A phenylalanine on a β-strand sat at the heart of the site on bacterial TsaE, a protein of tRNA threonylcarbamoyladenosine biosynthesis, against which this series of nanobody (VHH) variants was ranked. All structures and binding effects were model predictions, so experiments might show otherwise.

Target sequence: MDSFDVTSTGPEETGRIASILAESLRAGDVILLRGALAAGKTTFVKGVAAALGSVDTVTSPTYMLAQFYRSESAPILHMDAYRLTGVAEYRDLGLEDYLADSITLIEWGEKLADDFPCHLTIDFRAGAADPDHRTLSFASSCDRWISILPLLRAGVTLEVA

Starting nanobody, numbered sequentially along its chain: EVQLVESGGGVVQPGGSLRLSCAASGFTIEDYAMYWYRQAAGIERELIASITWNGWTIYVDSVKGRFTISRDNSENTMYLQMNSLRAEDTGLYYCAKPKTGVAVIVPMGEEYAYWGQGTLVTVSS

The predicted pose of the binder on its target:
Amino acid sequence: MDSFDVTSTGPEETGRIASILAESLRAGDVILLRGALAAGKTTFVKGVAAALGSVDTVTSPTYMLAQFYRSESAPILHMDAYRLTGVAEYRDLGLEDYLADSITLIEWGEKLADDFPCHLTIDFRAGAADPDHRTLSFASSCDRWISILPLLRAGVTLEVA
Amino acid sequence: EVQLVESGGGVVQPGGSLRLSCAASGFTIEDYAMYWYRQAAGIERELIASITWNGWTIYVDSVKGRFTISRDNSENTMYLQMNSLRAEDTGLYYCAKPKTGVAVIVPMGEEYAYWGQGTLVTVSS
Repeated sequence: MDSFDVTSTGPEETGRIASILAESLRAGDVILLRGALAAGKTTFVKGVAAALGSVDTVTSPTYMLAQFYRSESAPILHMDAYRLTGVAEYRDLGLEDYLADSITLIEWGEKLADDFPCHLTIDFRAGAADPDHRTLSFASSCDRWISILPLLRAGVTLEVA
Repeated sequence: EVQLVESGGGVVQPGGSLRLSCAASGFTIEDYAMYWYRQAAGIERELIASITWNGWTIYVDSVKGRFTISRDNSENTMYLQMNSLRAEDTGLYYCAKPKTGVAVIVPMGEEYAYWGQGTLVTVSS
């Protein structure tokens, strides 16, 4: 397990952090996003999509469950697992044939984690003293992400220091 | 104005085949994700197949291997080839276009998509 935390002071900083991560993303990557409603998960996905050159409007998929966005890299699969009852309902969607060719971001994705043995988790927590701040906790036990997390950490802190 | 017109429905025996068409006007079909839904009596519409803007096809398990979604961009028309039809495939079949350019995998409310009027498929012996 490798992990680190970073503080975001608002949507622009969340977008910047997302764009730094996007530099390392490739087809087959799976990212699970955790956090309460309005915690910044969809804002993070907007930052990734913009950094990958998407022209599509990114919206919360809570009502629609799953959406694909165009990108200059691999297509972006944006999912919300909040309303899924379990892994069987996810498998019935028929998306597994395309995961290897997509960059996949799943809001509320922890109930599906066993289907994605190599994934990155990002946990969004509200700041106790300032409700507009967020702590983003990045964690993985997968070798790919363990090799990427130091690069992400360095990139996030580069202009702040 | 966006219009979607389904055709090709009819009565077939179990094990039979049908090909449904969705003629589109008011937009270029190649630029959008497109969907087939079906609705059995007394049940909500269910998504059964989709084709993304880049040509990926997605099927629910109940039709995978039996149904094939495709499109002809020069005719601005989407198709659903239905083989090995079963009684449970009976229903009203709709094509749909999202109002956005994204692919949507679950049923949408009417306000999120343009819909056709549907074509009836009846599978009975």

The nanobody's CDR3 ran alongside the target strand, its A103 and I105 making backbone hydrogen bonds with target F68, that phenylalanine, and A66. CDR2 covered target F68, P75, Y98 and their neighbours. Each variant was made from the working design, the best so far, and compared with it.

The first variant combined P107->R and G109->P in CDR3, where neither original residue had a steady target contact. Predicted affinity rose, and both replacements were kept. R107 lay against target Y63, and P109 against Y63 and M64. The added contact probably helped, and proline may have stiffened the loop, but neither replacement was tested alone.

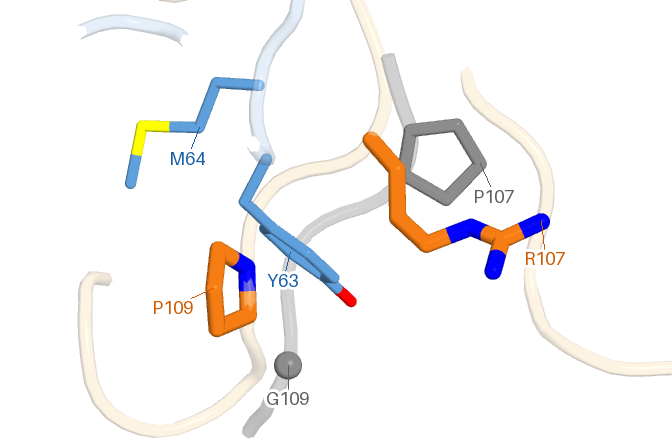
P107->R and G109->P are shown by target Y63 and M64, with old side chains gray, new ones orange and target residues blue. The close-ups each come from a single predicted structure, whose polar contacts are dashed; the text goes by what most predictions agree on, which may be fewer bonds.

I58->T changed a CDR2 isoleucine that rested on target Y98. This variant was a poorer predicted binder, so I58 stayed. Threonine only grazed the tyrosine, suggesting that it was too short and polar to cover the ring.

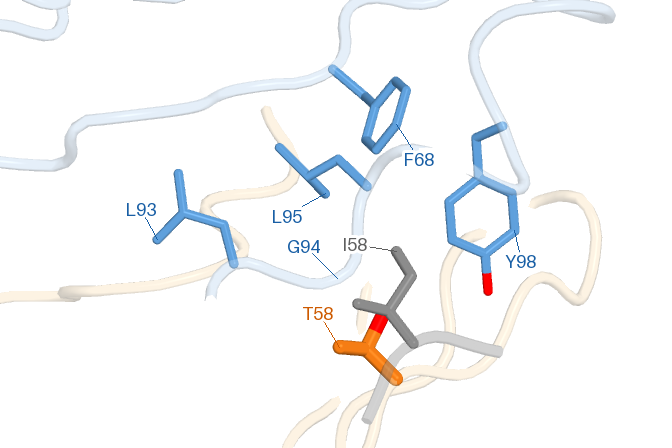
I58->T is shown with target F68, L95 and Y98.

V104->I lengthened a CDR3 side chain in contact with target M64. The replacement was predicted to be advantageous and entered the working design. I104 still met M64, while binder R107 gained a backbone hydrogen bond with that methionine and contact with target L65. Binder Y112 lost its own contact with M64. The extra methyl group may have helped by settling the loop into a better position.

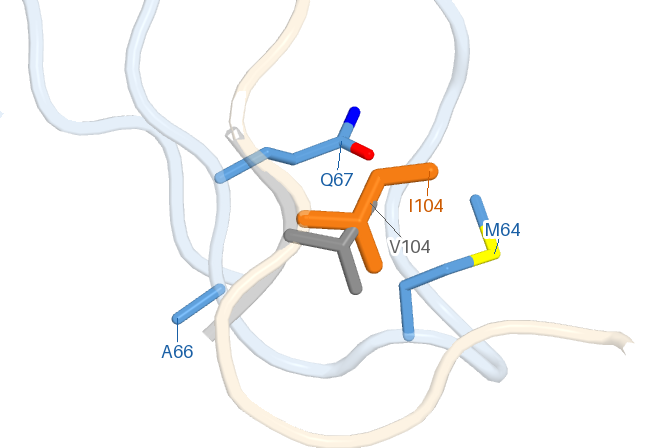
V104->I is shown with target M64, A66 and Q67.

I58->D was paired with G101->L in CDR3. In the working design, the isoleucine lay against target L95 and Y98, and the glycine brushed target D56 and R70. Predicted affinity fell sharply, and the pair was dropped. The complex could not be modelled reliably, so no new contacts could be read. A charge on a hydrophobic patch and bulk in place of glycine were both plausible causes.

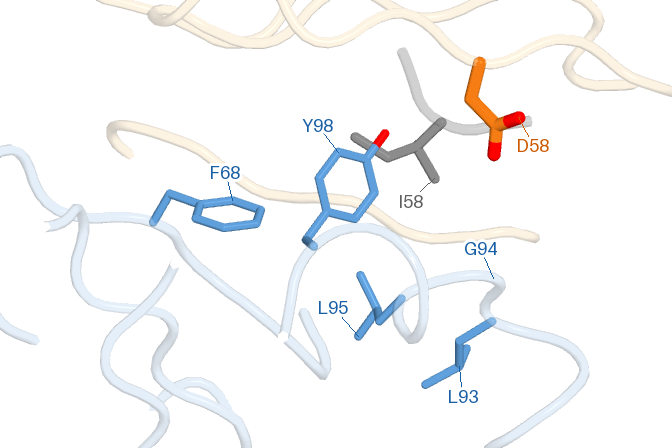
I58->D is shown among target F68, L95 and Y98.

G101->E changed only that glycine at the edge of target D56 and R70. The variant was predicted to bind far more weakly and was set aside. Glutamate formed a salt bridge with R70 but sat near the like charge of D56. Further along, binder I104 lost target M64, and binder I105 lost its backbone hydrogen bond with target A66. Disturbed strand pairing probably cost more than the salt bridge returned.

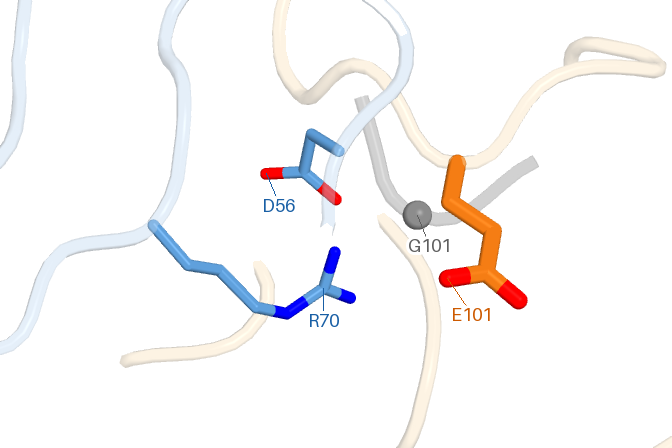
G101->E is shown beside target D56 and R70.

W56->F in CDR2 came with P109->V. The tryptophan had spanned target F68, P75, Y98 and D101, and the proline had touched target Y63 and M64. The combination was predicted to be severely damaging, and both original residues remained. No dependable binding geometry emerged. A smaller ring may have covered too little surface, or the loop may have needed proline's rigidity.

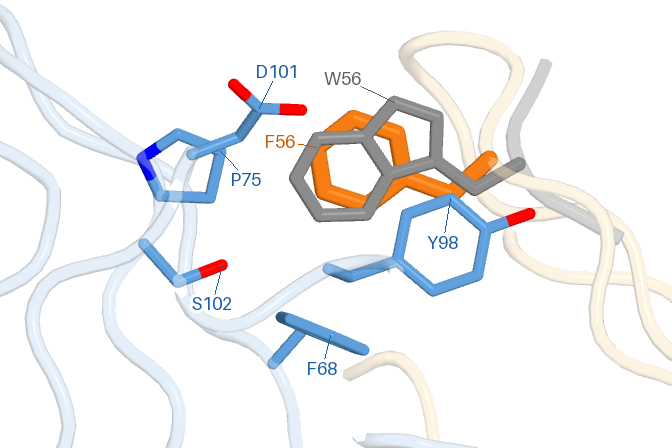
W56->F is shown with target F68, P75, Y98 and D101.

A103->H and I105->F altered the CDR3 residues whose backbones paired with target F68 and A66. The isoleucine also nestled against target A66, F68 and L95. Predicted affinity decreased greatly, and neither replacement was kept. H103 hydrogen-bonded to target Q67 and F105 met target M64, but both backbone bonds were gone. One or both larger side chains probably pushed the loop out of alignment.

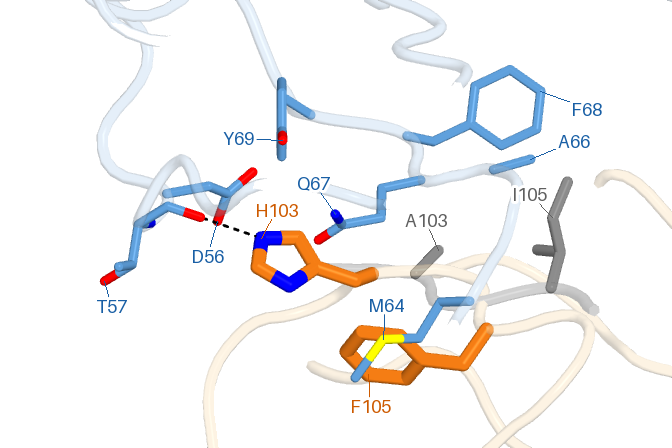
A103->H and I105->F are shown along target M64, A66, Q67 and F68.

T52->W and W56->L were made together in CDR2, where the threonine just reached target F68 and the original tryptophan covered target F68, P75, Y98 and D101. The result was a much poorer predicted binder and was discarded. Its placement on the target was too uncertain to interpret, although a tryptophan at 52 apparently could not stand in for the one at 56.

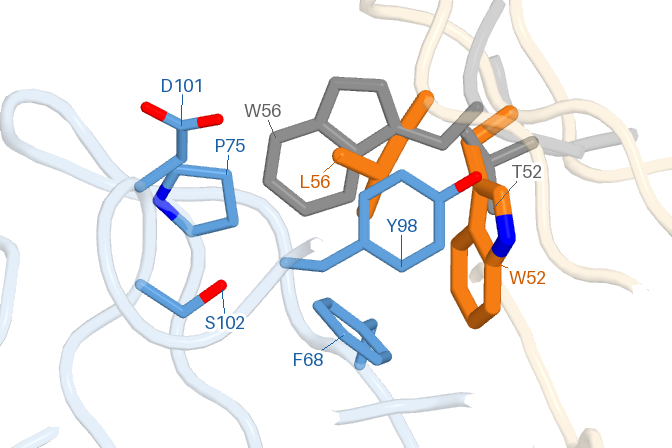
T52->W and W56->L are shown near target F68, P75 and Y98.

V106->L and R107->F changed adjacent CDR3 residues. The valine had touched target L65 and L93. The arginine had lain along target Y63, M64 and L65, backbone-bonded to M64 and near the like charge of target R83. Predicted affinity fell steeply, leaving the working design unchanged. Leucine kept the valine's partners, but phenylalanine retained only L65, and binder P109 lost Y63. These losses pointed to position 107, though the leucine may have contributed.

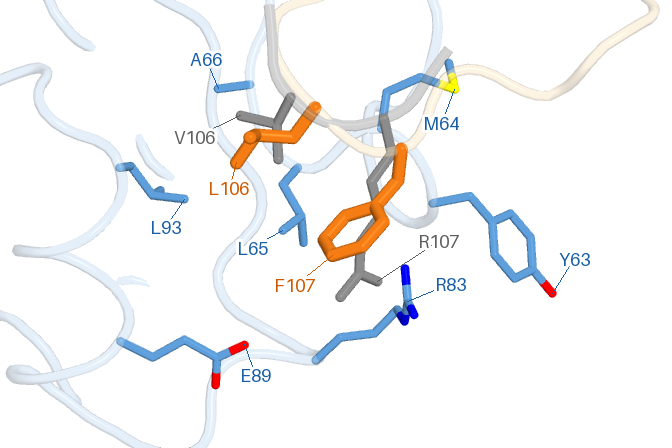
V106->L and R107->F are shown with target Y63, M64, L65 and L93.

A103->E and R107->I replaced the alanine paired with target F68 and the arginine running along target Y63 to L65. This variant was predicted to bind much more weakly and was not retained. E103 kept its backbone bond and formed a salt bridge with target R70, but approached the negative charge of target D56. I107 touched only L65, and binder I105 lost its bond with target A66. Weaker backbone pairing was a likely cause, and either replacement could have contributed.

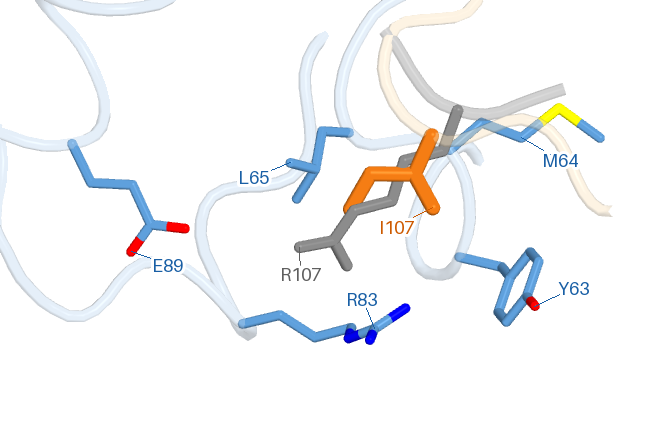
R107->I is shown with target Y63, M64, L65, R83 and E89.

T52->L gave a hydrophobic side chain to the CDR2 position that skimmed target F68. It was predicted to be tolerated, with no clear change, and T52 stayed. Leucine made fuller contact with F68, while binder I105 lost target L95 and binder P109 lost target Y63. The gain and losses may have cancelled.

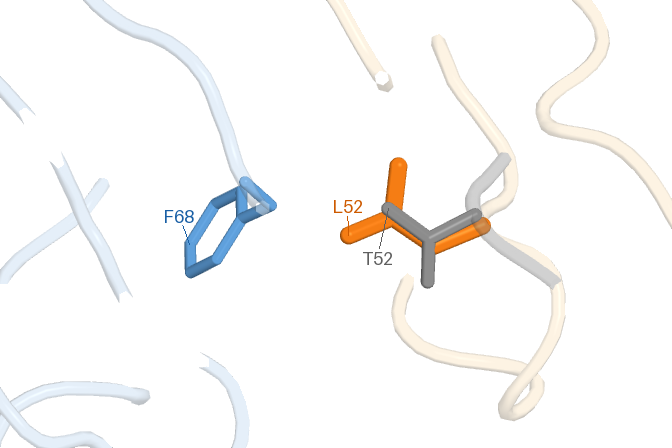
T52->L is shown next to target F68.

G101->W placed a large ring where glycine had lightly touched target D56 and R70. Predicted affinity decreased sharply, so glycine was retained. Tryptophan lay against both residues, yet binder I105 lost its bond with target A66 and binder I104 left target M64, as with glutamate. Similar disruption from such different side chains suggested that the loop needed glycine's small size or backbone freedom.

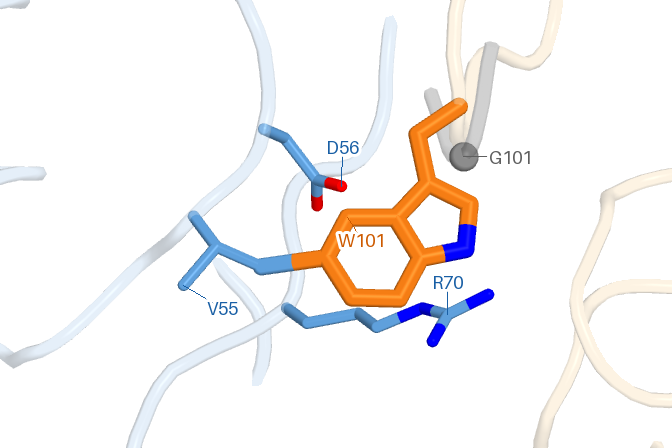
G101->W is shown with target V55, D56 and R70.

G101->R and A103->Y enlarged both the glycine near target D56 and R70 and the alanine bonded to target F68. The pair was predicted to be highly damaging and was rejected. No trustworthy arrangement of the complex was available to explain this, but crowding beside the strand would fit the other variants at these positions.

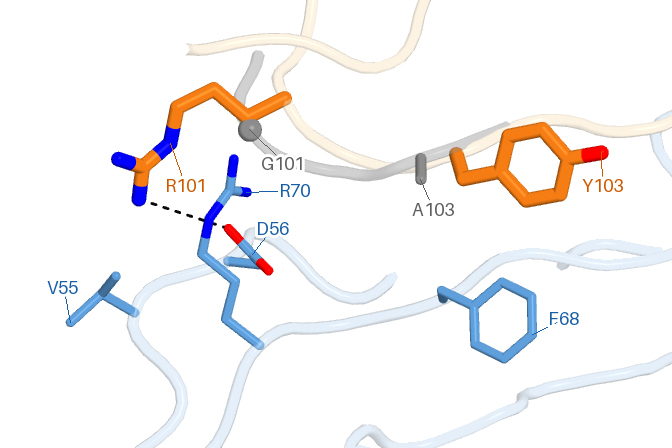
G101->R and A103->Y are shown near target D56, F68 and R70.

V106->G removed the CDR3 side chain that contacted target L65 and L93. The variant was predicted to bind more tightly and became the working design. Glycine only brushed target M64 and L93. Elsewhere, binder I58 reached target G94 and binder Y112 regained M64, while binder I105 lost its packing against target A66 but kept the hydrogen bond. The contacts did not readily explain the gain; glycine may have relieved strain in the loop.

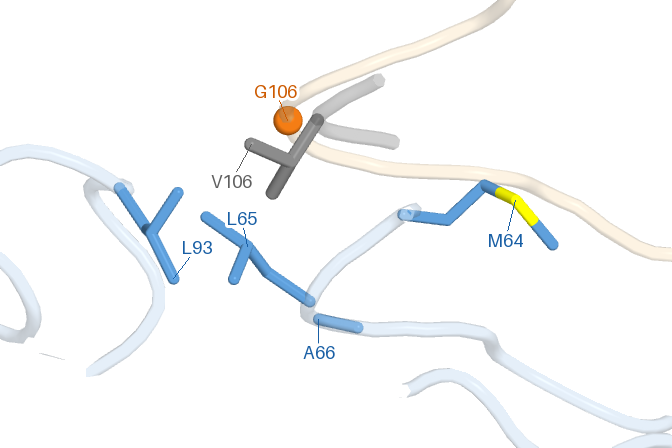
V106->G is shown with target M64, L65, A66 and L93.

T52->L was then made in the design carrying G106, where threonine still made only marginal contact with target F68. Predicted affinity increased, and the leucine was carried forward. Both L52 and binder W53 now rested against F68, without the losses seen earlier. The altered CDR3 may have let CDR2 close around the ring, which would explain why the same replacement fared differently in the two backgrounds.

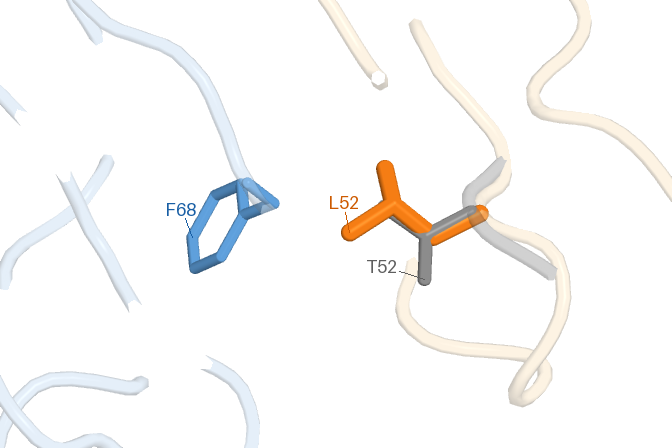
T52->L is shown beside target F68.

W56->L, this time alone, replaced the tryptophan spanning target F68, P75, Y98 and D101. It gave a far poorer predicted binder, and W56 stayed. Leucine managed only a glancing contact with D101, and binder I58 lost target G94. The patch seemed to require the broad indole ring, consistent with both paired variants that removed it.

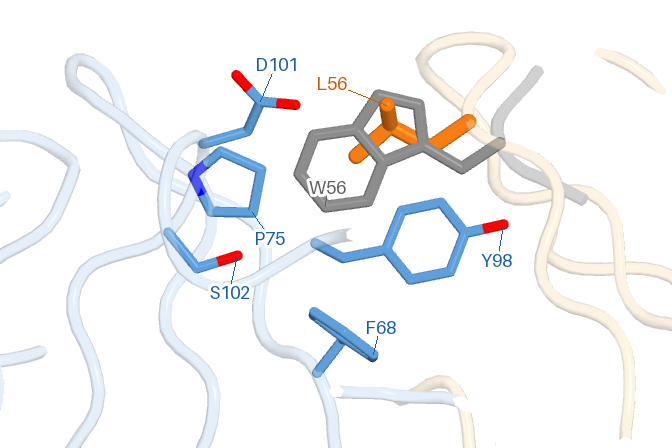
W56->L is shown with target F68, P75, Y98 and D101.

T57->L changed a CDR2 residue whose backbone hydrogen-bonded to target Y98. Predicted affinity was essentially unchanged, and the working design kept threonine. Leucine made the same bond, presumably because a main-chain interaction depended little on the side chain.

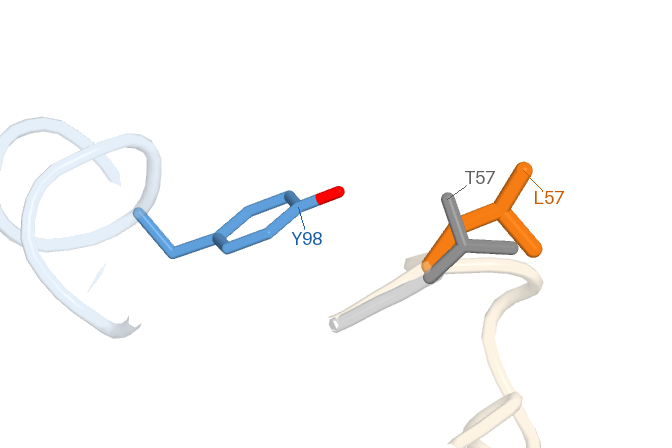
Binder T57->L is shown beside target Y98.

The best design overall carried T52->L, V104->I, V106->G, P107->R and G109->P. It was a far better predicted binder than the start, with a confidently modelled interface.

Final sequence: EVQLVESGGGVVQPGGSLRLSCAASGFTIEDYAMYWYRQAAGIERELIASILWNGWTIYVDSVKGRFTISRDNSENTMYLQMNSLRAEDTGLYYCAKPKTGVAIIGRMPEEYAYWGQGTLVTVSS

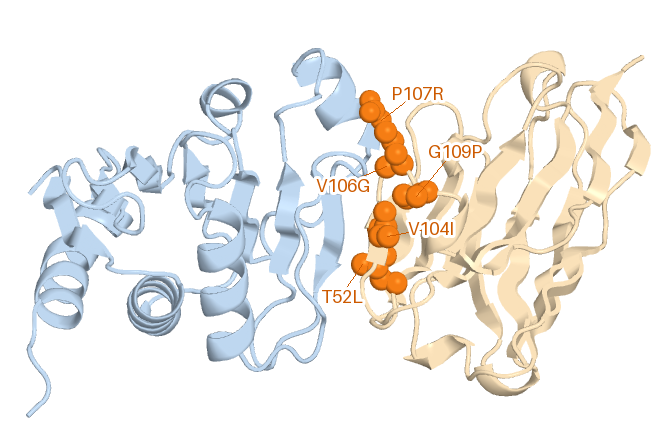
The final complex is shown with the target pale blue, the binder pale orange and side chains that differ from the start as orange spheres.

The predictions favored a hydrophobic CDR2 cover over target F68, P75, L95 and Y98: tryptophan at binder position 56, isoleucine at 58 and, once G106 was present, leucine at 52 beside W53. Binder position 57 accepted threonine or leucine. In CDR3, they favored backbone pairing with target F68, A66 and M64 through a small A103, an aliphatic I105 and R107, which in the final model also formed a salt bridge with target E89. Binder I104 and P109 covered the target's Y63 and M64 patch, and glycine suited binder positions 101 and 106.

The predictions disfavored shrinking binder W56, making I58 polar or adding a large side chain at G101. On the less direct evidence of paired replacements, they also disfavored bulk at 103 or 105 and hydrophobic residues in place of R107. New salt bridges or aromatic contacts did not rescue predicted affinity in any variant that lost backbone pairing with the target strand.